Q: Which surface of this bacterial acetyltransferase does the antibody Fv cover?

Target: MTDLRFDFIDPRHPLYEGELELRFRVLREPLGHAREDVKFPFENESLHLVAHAGGVVQGCVLFNPEDAHSGRLFQMAVLPSLQGKGLGAKLVRALEDELRKRGFRHVHLHARAPVVPFYERLGYAVYDEPFVEVGIPHRHMQRDL

Starting antibody: VH: QVQLQESGPGLVKPSETLSLTCTVSGFSVSLIGWHWVRQAPGKGLEWLGVIYGNGDAIYNTPFTSRLTISVDTSKNQFSLKLSSVTAADTAVYYCARSFESALRHWGQGTLVTVSS VL: EIVLTQSPDFQSVTPKEKVTITCRASQSVKKYLHWYQQKPDQSPKLLIKHASTLASGIPSRFSGSGSGTDFTLTINSLEAEDAATYYCQQDGKDPFTFGQGTKLEIK

The two are predicted to dock like this:
């Protein structure tokens, strides 16, 4: 299985456990957090986009609808061996395409400071004050779709 | 904007089924979580349960045998049925929508009285 | 089930004063603790989500703090319109639960 696929899933999907493992390895384990810290109470409310091949989740991004036309992008993760090869940009673009189809016009996110340039290249702009989340400097970023 | 509006009978006889509908505008009920919360006169808030766009539902423990929450995507509505009601079920019933755990949008509430 | 206990149940306050309301959870809910304001004959309104994040459109005189089991809602310069009942709510563990409420009245 060599073909990369992008699919929206929910917590009942067979790929969901692989998504949780990816989010643990990329977003939580480096901070010393436990596996039980991966799930949010609101997993069932989120849109889950996964990039996968051969039953392996290689990347994901999540979105929480907030208001009628806006919401928050979060939980962006790509397998370390595949980072820097454009998969993150493809995930964001695929999510944005689906969000446009659903009538969303505005996306915001919390970017860790080192990844601000990544989102800037995708058309996101910094707004508001810097802040700290999970002990890490962050910026608010947003984009009109 | 997202708006929620409860509708249904304001008076229900004991032992019968309380049935309410929440009409949602500005948002698809097939997304996210849709909640019912009630408040007996002069009392605090009581969470009844949630249904998600995929049809999964979670009910507060005292209500698991009496409560059903359902979604009608064609009408953009979700509904509550509470069977075998008593005077203790008299309350204002709110529908609500969560965002990241918090109940962000609320209907205006509808009083349901359980009385002979 | 996680029990949320608010203090005080009732407080009579003077405009311009700082008001503090507490909420204690029987078990850790991490940051998944939210605050609501309810005025007479109105629906609850979200004030604070995730312990400290101010909801959209809420005046900056409101703030929240805490994590785990002990949480505080603060109103830094009380205004007359802040007379209401305040509830904490958690969804860190099922089922969702509310505190019993704190009623604020203006002297």
């Amino acid at each position: 299985m060599t073909d990369l696929r992008f699919d929206f899933i929910d917590p009942r999907h067979p790929l969901y456990e692989g998504e949780l493992e990816l989010r643990f390895r990329v977003l939580r384990e480096p901070l010393g957090h436990a596996r039980e810290d991966v799930k949010f109470p609101f997993e069932n409310e989120s849109l889950h986009l996964v990039a996968h091949a051969g039953g392996v989740v290689q990347g994901c991004v999540l979105f929480n609808p907030e208001d009628a036309h806006s919401g928050r992008l979060f939980q962006m993760a790509v397998l370390p061996s595949l980072q820097g090869k454009g998969l993150g940009a493809k995930l964001v673009r695929a999510l944005e395409d689906e969000l446009r189809k659903r009538g969303f016009r505005h996306v915001h996110l919390h970017a860790r400071a080192p990844v601000v340039p990544f989102y800037e290249r995708l058309g996101y702009a910094v707004y508001d004050e810097p802040f700290v989340e999970v002990g890490i400097p962050h910026r608010h970023m947003q984009r009109d779709l | 904007q997202v708006q929620l509006q409860e509708s249904g009978p304001g008076l229900v006889k004991p032992s019968e089924t309380l049935s309410l509908t929440c009409t949602v505008s500005g948002f698809s009920v097939s997304l996210i979580g849709w909640h019912w919360v009630r408040q007996a006169p002069g009392k605090g808030l009581e969470w009844l349960g949630v249904i998600y766009g995929n049809g999964d539902a979670i009910y507060n423990t005292p209500f698991t045998s009496r409560l059903t929450i359902s979604v009608d995507t064609s009408k953009n509505q979700f509904s509550l049925k509470l069977s075998s009601v008593t005077a203790a079920d008299t309350a204002v019933y709110y529908c609500a929508r969560s965002f990241e755990s918090a109940l962000r949008h609320w209907g205006q509430g509808t009083l349901v009285t359980v009385s002979s | 089930e996680i029990v949320l206990t608010q203090s005080p149940d009732f407080q009579s306050v003077t405009p311009k004063e700082k008001v503090t309301i507490t909420c204690r959870a029987s078990q850790s809910v991490k940051k998944y603790l939210h605050w609501y304001q309810q005025k007479p004959d109105q629906s609850p309104k979200l004030l604070i989500k995730h312990a400290s994040t101010l909801a959209s459109g809420i005046p900056s005189r409101f703030s929240g703090s805490g994590s785990g089991t002990d949480f505080t809602l603060t109103i830094n310069s009380l205004e007359a319109e802040d007379a209401a009942t305040y509830y904490c709510q958690q969804d860190g563990k099922d089922p969702f639960t509310f505190g019993q409420g704190t009623k604020l009245e203006i002297k």

A: It covers a largely acidic patch formed by target P41, F42, N44, E45 and the stretch from N64 to A68, with D10, R12, D37 and R72 also involved. The heavy chain makes most of the contacts. Antibody residues are marked HC or LC for heavy or light chain and numbered sequentially along each. All structures and binding effects here are inferred by computation, not measured.

Q: HC I32, in CDR-H1, rests against target E45 and P65. What does HC I32R do?

A: It gives a large predicted loss. The arginine forms a salt bridge with target E45 and a hydrogen bond to the P65 backbone, but HC R97 loses its own bond to that backbone, and HC N54 and E100 lose packing. The long side chain may disturb more than it adds.

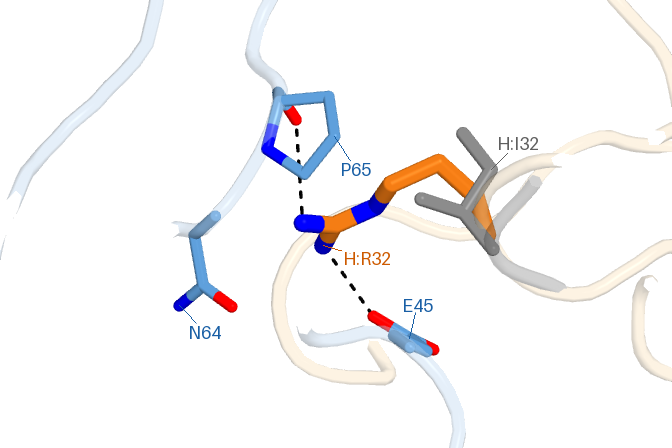
HC I32R beside target E45, N64 and P65, with the old side chain gray, the new one orange and target residues blue. The close-ups each come from a single predicted structure, whose polar contacts are dashed; the text follows the consensus of the predictions, so the two can differ.

Q: LC D91, in CDR-L3, only grazes target P41. How does LC D91S fare?

A: It is strongly disfavored by the calculation. No reliable binding position emerges, and the aspartate's faint contact does not explain why.

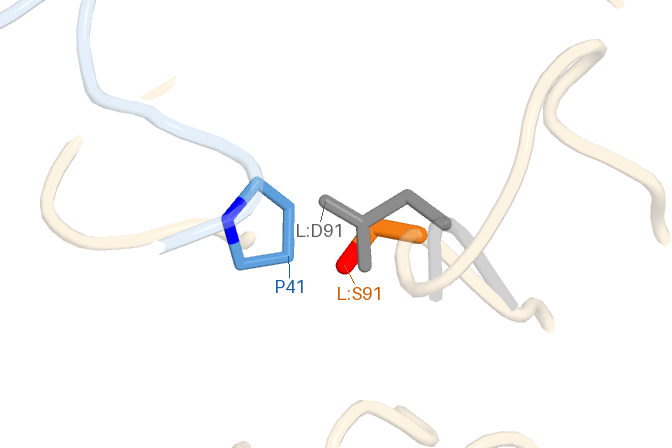
LC D91S overlaid on the reference pose, near target P41.

Q: HC F27, in CDR-H1, lies against target P65, D67 and A68, while HC S98, in CDR-H3, hydrogen-bonds to target E45. What about HC F27L + HC S98T?

A: The pair comes out far behind in the prediction. The antibody sits differently, with HC L27 against target Y127 and HC T98 just brushing target D67. Losing the broad aromatic face or crowding the serine's site could be responsible, but the effects cannot be separated.

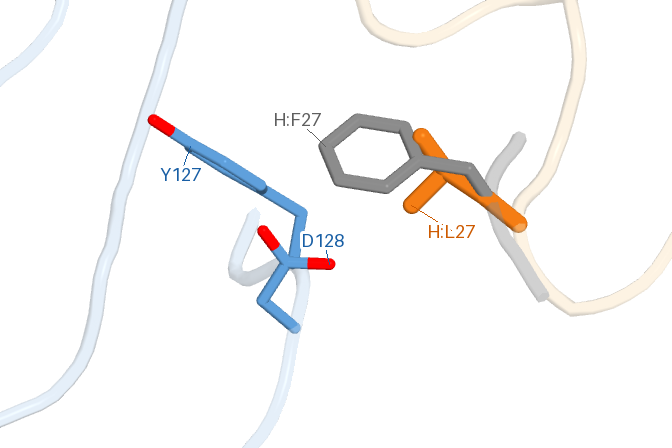
HC F27L near target Y127 and D128, with the old antibody overlaid on the new pose.

Q: HC S101, in CDR-H3, skims target P41, F42 and E45, and LC Y32, in CDR-L1, leans on that same proline. What happens with HC S101L + LC Y32F?

A: This mutant is predicted to impair binding severely, and it cannot be placed with confidence. It adds bulk at one site and removes a hydroxyl at the other, and either might matter.

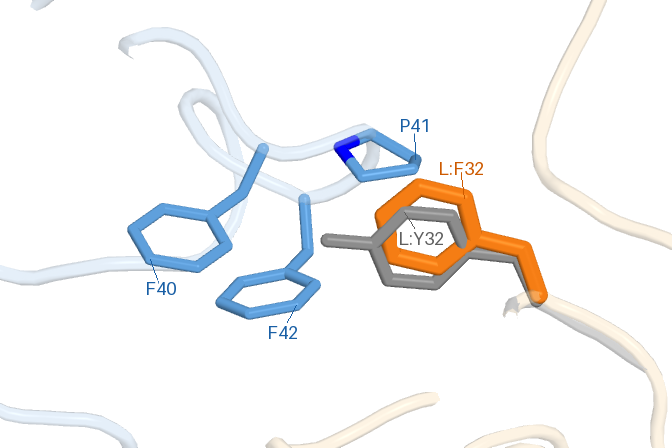
LC Y32F overlaid on the reference pose, beside target F40, P41 and F42.

Q: HC R97, in CDR-H3, hydrogen-bonds to the backbone of target P65 and E66. And HC R97L?

A: It is predicted to be very damaging, leaving no dependable pose. Leucine's side chain cannot donate hydrogen bonds to backbone carbonyls, so the loop probably loses an anchor.

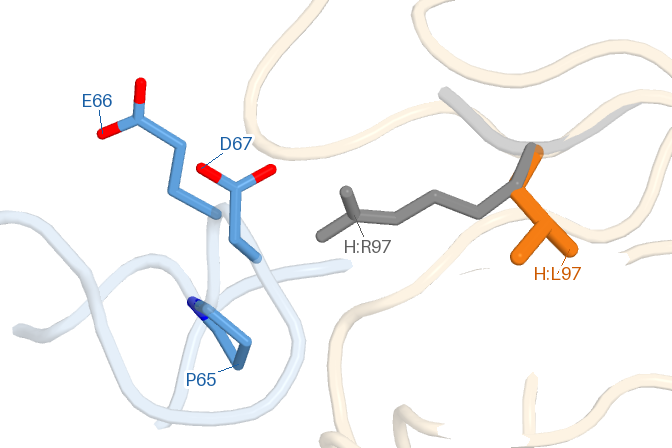
HC R97L overlaid on the reference pose, beside target P65, E66 and D67.

Q: What of HC S101G, at the serine that lightly touches target P41, F42 and E45?

A: That is a predicted gain, and this mutant becomes the reference. Glycine stays in faint contact with target F42 and E45 and adds no bond. The contacts offer no clear cause, though removing the side chain may help the loop fit a tight space.

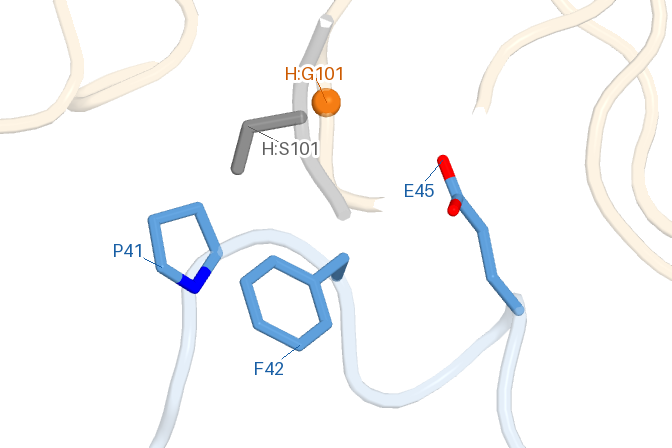
HC S101G beside target P41, F42 and E45.

Q: HC G26, in CDR-H1, just reaches target A68. Does HC G26D change anything?

A: The prediction is essentially unchanged, so glycine stays. Aspartate makes the same marginal contact, which suggests a rim position with room to spare.

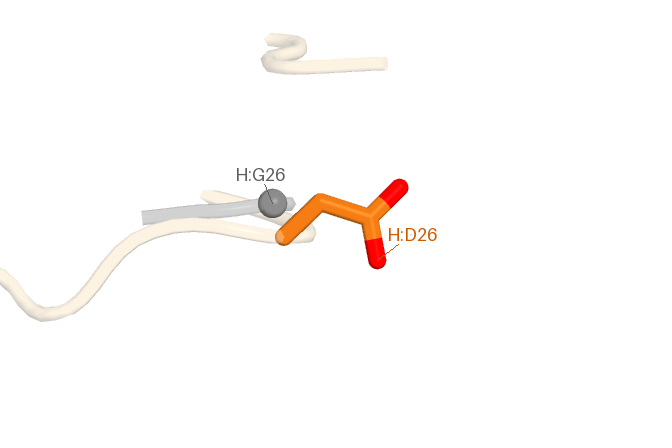
HC G26D, with no target residue close enough to be drawn.

Q: HC E100, in CDR-H3, sits against target F42 and N64, hydrogen-bonds to N64 and forms a salt bridge with R72. Its backbone also bonds to target E45. How does HC E100W do?

A: The calculation strongly disfavors it and finds no trustworthy pose. Tryptophan cannot pair with the charge of target R72, and its ring is probably too large for this polar site.

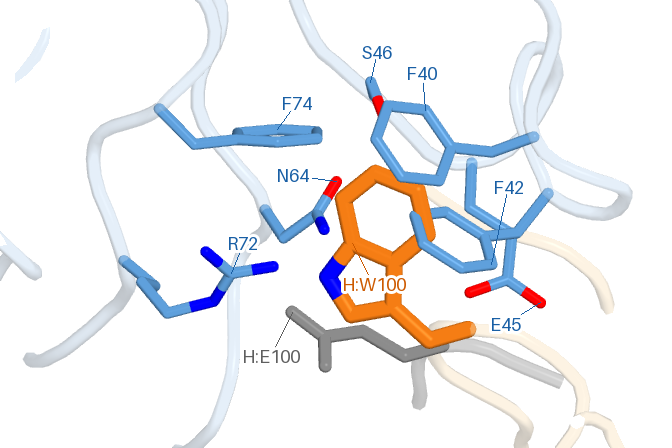
HC E100W overlaid on the reference pose, among target F40, F42, E45, S46, N64, R72 and F74.

Q: Next door, HC F99 presses against target N64, P65 and E66. What does HC F99Q give?

A: It is predicted to be tolerated, with no real advantage, and is not kept. Glutamine packs only against target E66. HC G101 gains a backbone hydrogen bond to target E45, while HC E100 comes close to the like charge of target E66. These changes may cancel, and the aromatic ring appears dispensable.

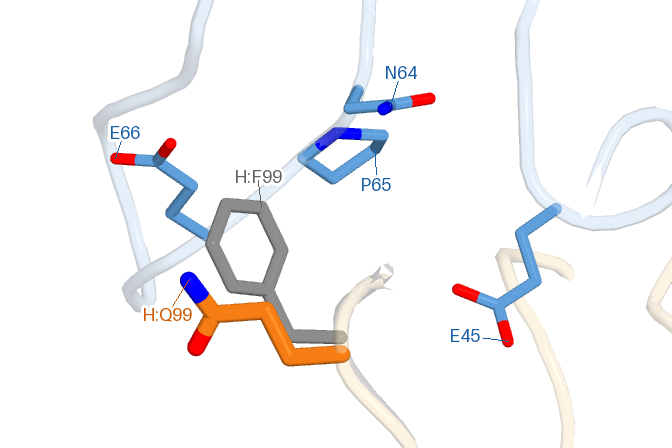
HC F99Q beside target E45, N64, P65 and E66.

Q: LC G92, in CDR-L3, has a glancing contact with target P41. What about LC G92S?

A: It comes out level in the prediction, and the reference stands. Serine also only grazes the proline, apparently finding no target partner for its hydroxyl.

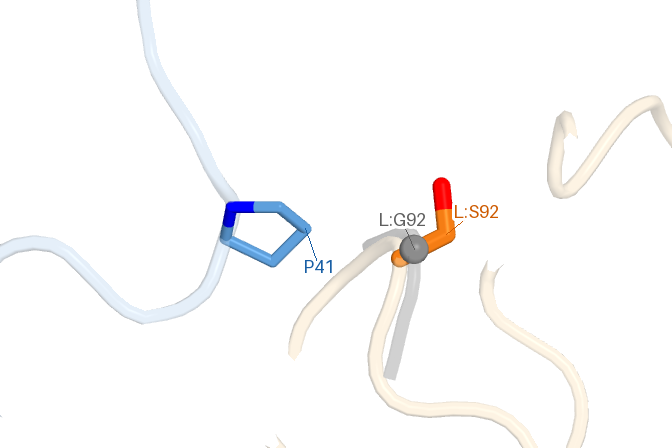
LC G92S near target P41.

Q: HC G101 sits lightly against target F42 and E45. What follows from HC G101L?

A: A large predicted loss follows, with no well-defined pose. Glycine ranks above serine here and far above leucine, as expected if space is tight. Leucine could therefore account for the earlier double mutant's result, though the effect of LC Y32F alone remains unknown.

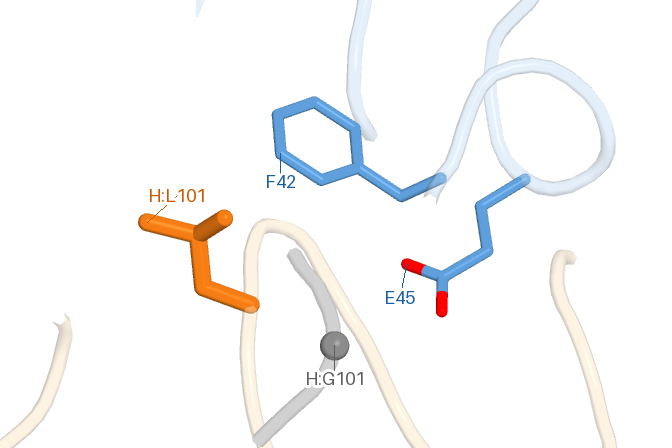
HC G101L overlaid on the reference pose, beside target F42 and E45.

Q: HC F99K puts a positive charge where the ring meets target N64, P65 and E66. How does it compare?

A: It falls far behind in the prediction, and its placement is uncertain. Nearby acids evidently do not guarantee that lysine fits. Since neutral glutamine is tolerated, the cost may lie in partly burying a charge near HC R97.

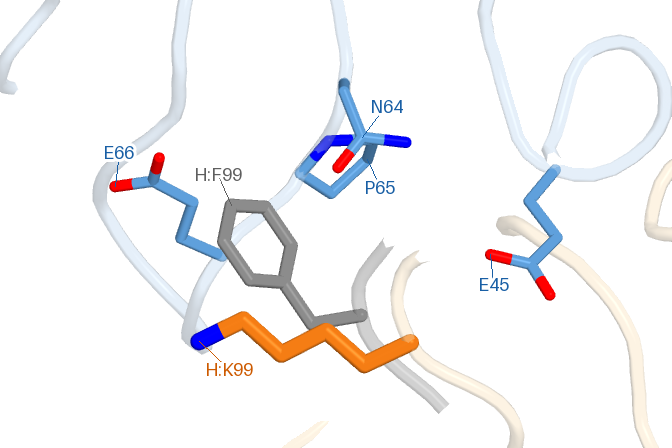
HC F99K with target E45, N64, P65 and E66.

Q: HC F99N + LC D91S replaces both that ring and the aspartate grazing target P41. What is the result?

A: The pair is predicted to improve binding, and both mutations join HC S101G in the reference. HC N99 hydrogen-bonds to the backbone of target P65, while LC S91 still only brushes target P41. HC L31 gains packing against target L47, and the HC G101 backbone bonds to target E45. In exchange, HC R97 loses its bond to target P65, LC K30 loses its salt bridge with target D37, and HC E100 nears the negative charge of target E66.

A short, neutral amide plausibly suits this exposed backbone. However, HC F99N never appears alone, and LC D91S is strongly disfavored in the starting antibody, so neither can take individual credit.

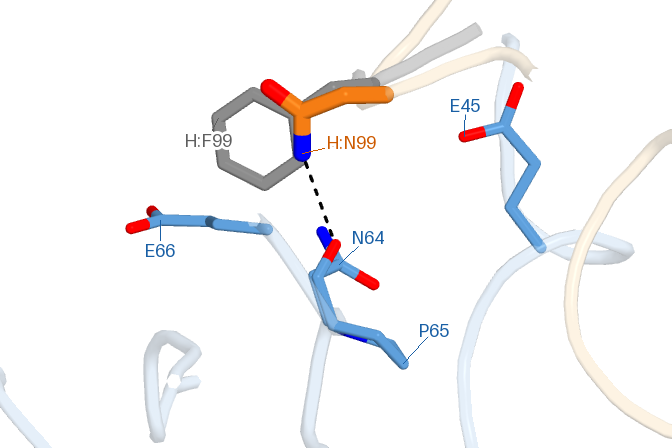
HC F99N beside target E45, N64, P65 and E66.

Q: HC I32G removes the side chain resting on target E45 and P65. How does that turn out?

A: It is favored by the calculation and is carried into the reference. Glycine hardly contacts target N44 and E45, but HC L31 now reaches target P65, and HC R97 regains its bond to that backbone. HC N99 hydrogen-bonds to target N64 as HC E100 gives up its side-chain bond there, and HC E100 no longer crowds target E66. Less bulk seems to let the neighbors settle, which also fits arginine's large predicted loss at this position.

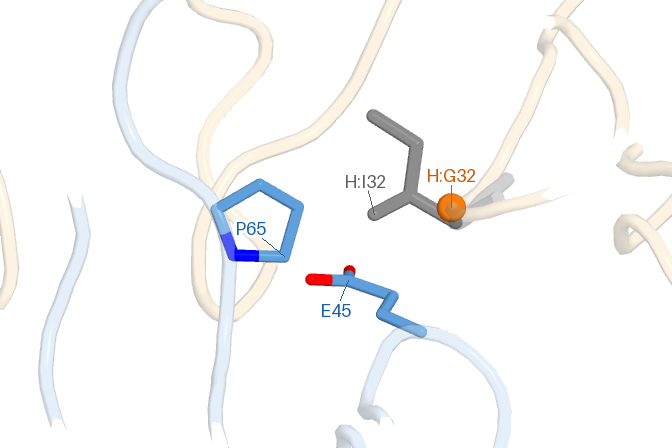
HC I32G beside target E45 and P65.

Q: HC D56, in CDR-H2, lies against target R12 and forms a salt bridge with it. What does HC D56L do?

A: Predicted binding stays about the same, and aspartate is retained. Leucine only skims target R12 and N44, while HC N54 gains a hydrogen bond to target N44. That bond may compensate, or the salt bridge may be worth little, as is common for those exposed to water.

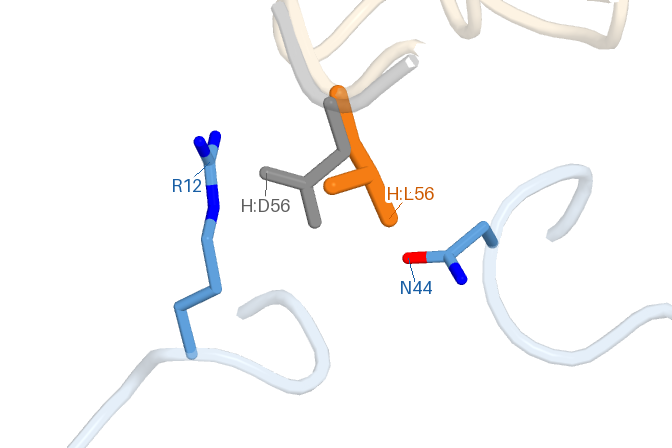
HC D56L near target R12 and N44.

Q: And LC G92A, at the glycine just touching target P41?

A: The calculation shows no clear preference, so the reference is unchanged. Alanine keeps the same slight contact. Like serine, it seems small enough to fit without contributing.

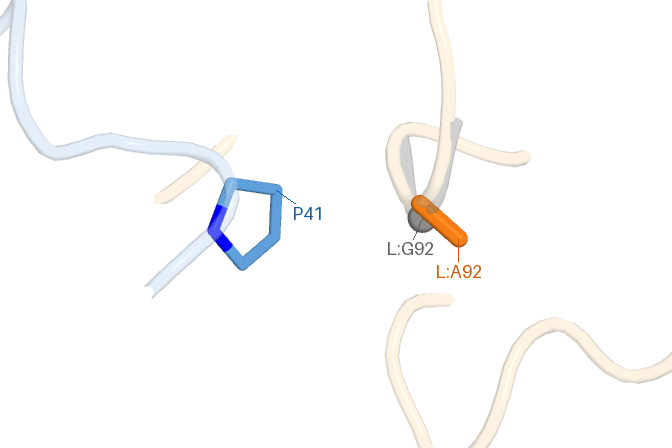
LC G92A near target P41.

Q: Which design ranks highest overall?

A: The one carrying HC I32G + HC F99N + HC S101G + LC D91S. It comes out far ahead of the start in the prediction, with a confidently modelled interface.

Its sequence: VH: QVQLQESGPGLVKPSETLSLTCTVSGFSVSLGGWHWVRQAPGKGLEWLGVIYGNGDAIYNTPFTSRLTISVDTSKNQFSLKLSSVTAADTAVYYCARSNEGALRHWGQGTLVTVSS VL: EIVLTQSPDFQSVTPKEKVTITCRASQSVKKYLHWYQQKPDQSPKLLIKHASTLASGIPSRFSGSGSGTDFTLTINSLEAEDAATYYCQQSGKDPFTFGQGTKLEIK

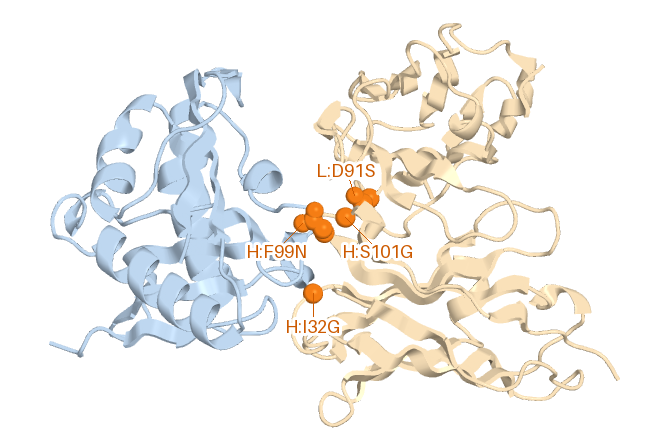
The final complex, with the target pale blue, the antibody pale orange and the side chains that differ from the start as orange spheres.

Q: What does this target want from a binder?

A: The predictions favor a polar CDR-H3 that fits closely. HC R97 and N99 hydrogen-bond to the target backbone around P65, HC S98 and the HC G101 backbone bond to target E45, HC E100 pairs with target R72, and HC R104 pairs with target D67. Aromatic and nonpolar groups surround this core, with HC F27 and L31 on target P65 and F104, HC Y52 on target N44 and E45, and LC Y32 on target P41 and F42.

Glycine is preferred at HC 32 and 101, and a neutral side chain at HC 99. HC 26, HC 56 and LC 92 accept the substitutions described, while serine at LC 91 appears to depend on its context. The predictions argue against arginine at HC 32, lysine at HC 99, leucine at HC 101, the HC F27L + HC S98T pair, and trading the charged HC R97 or E100 for a hydrophobic residue.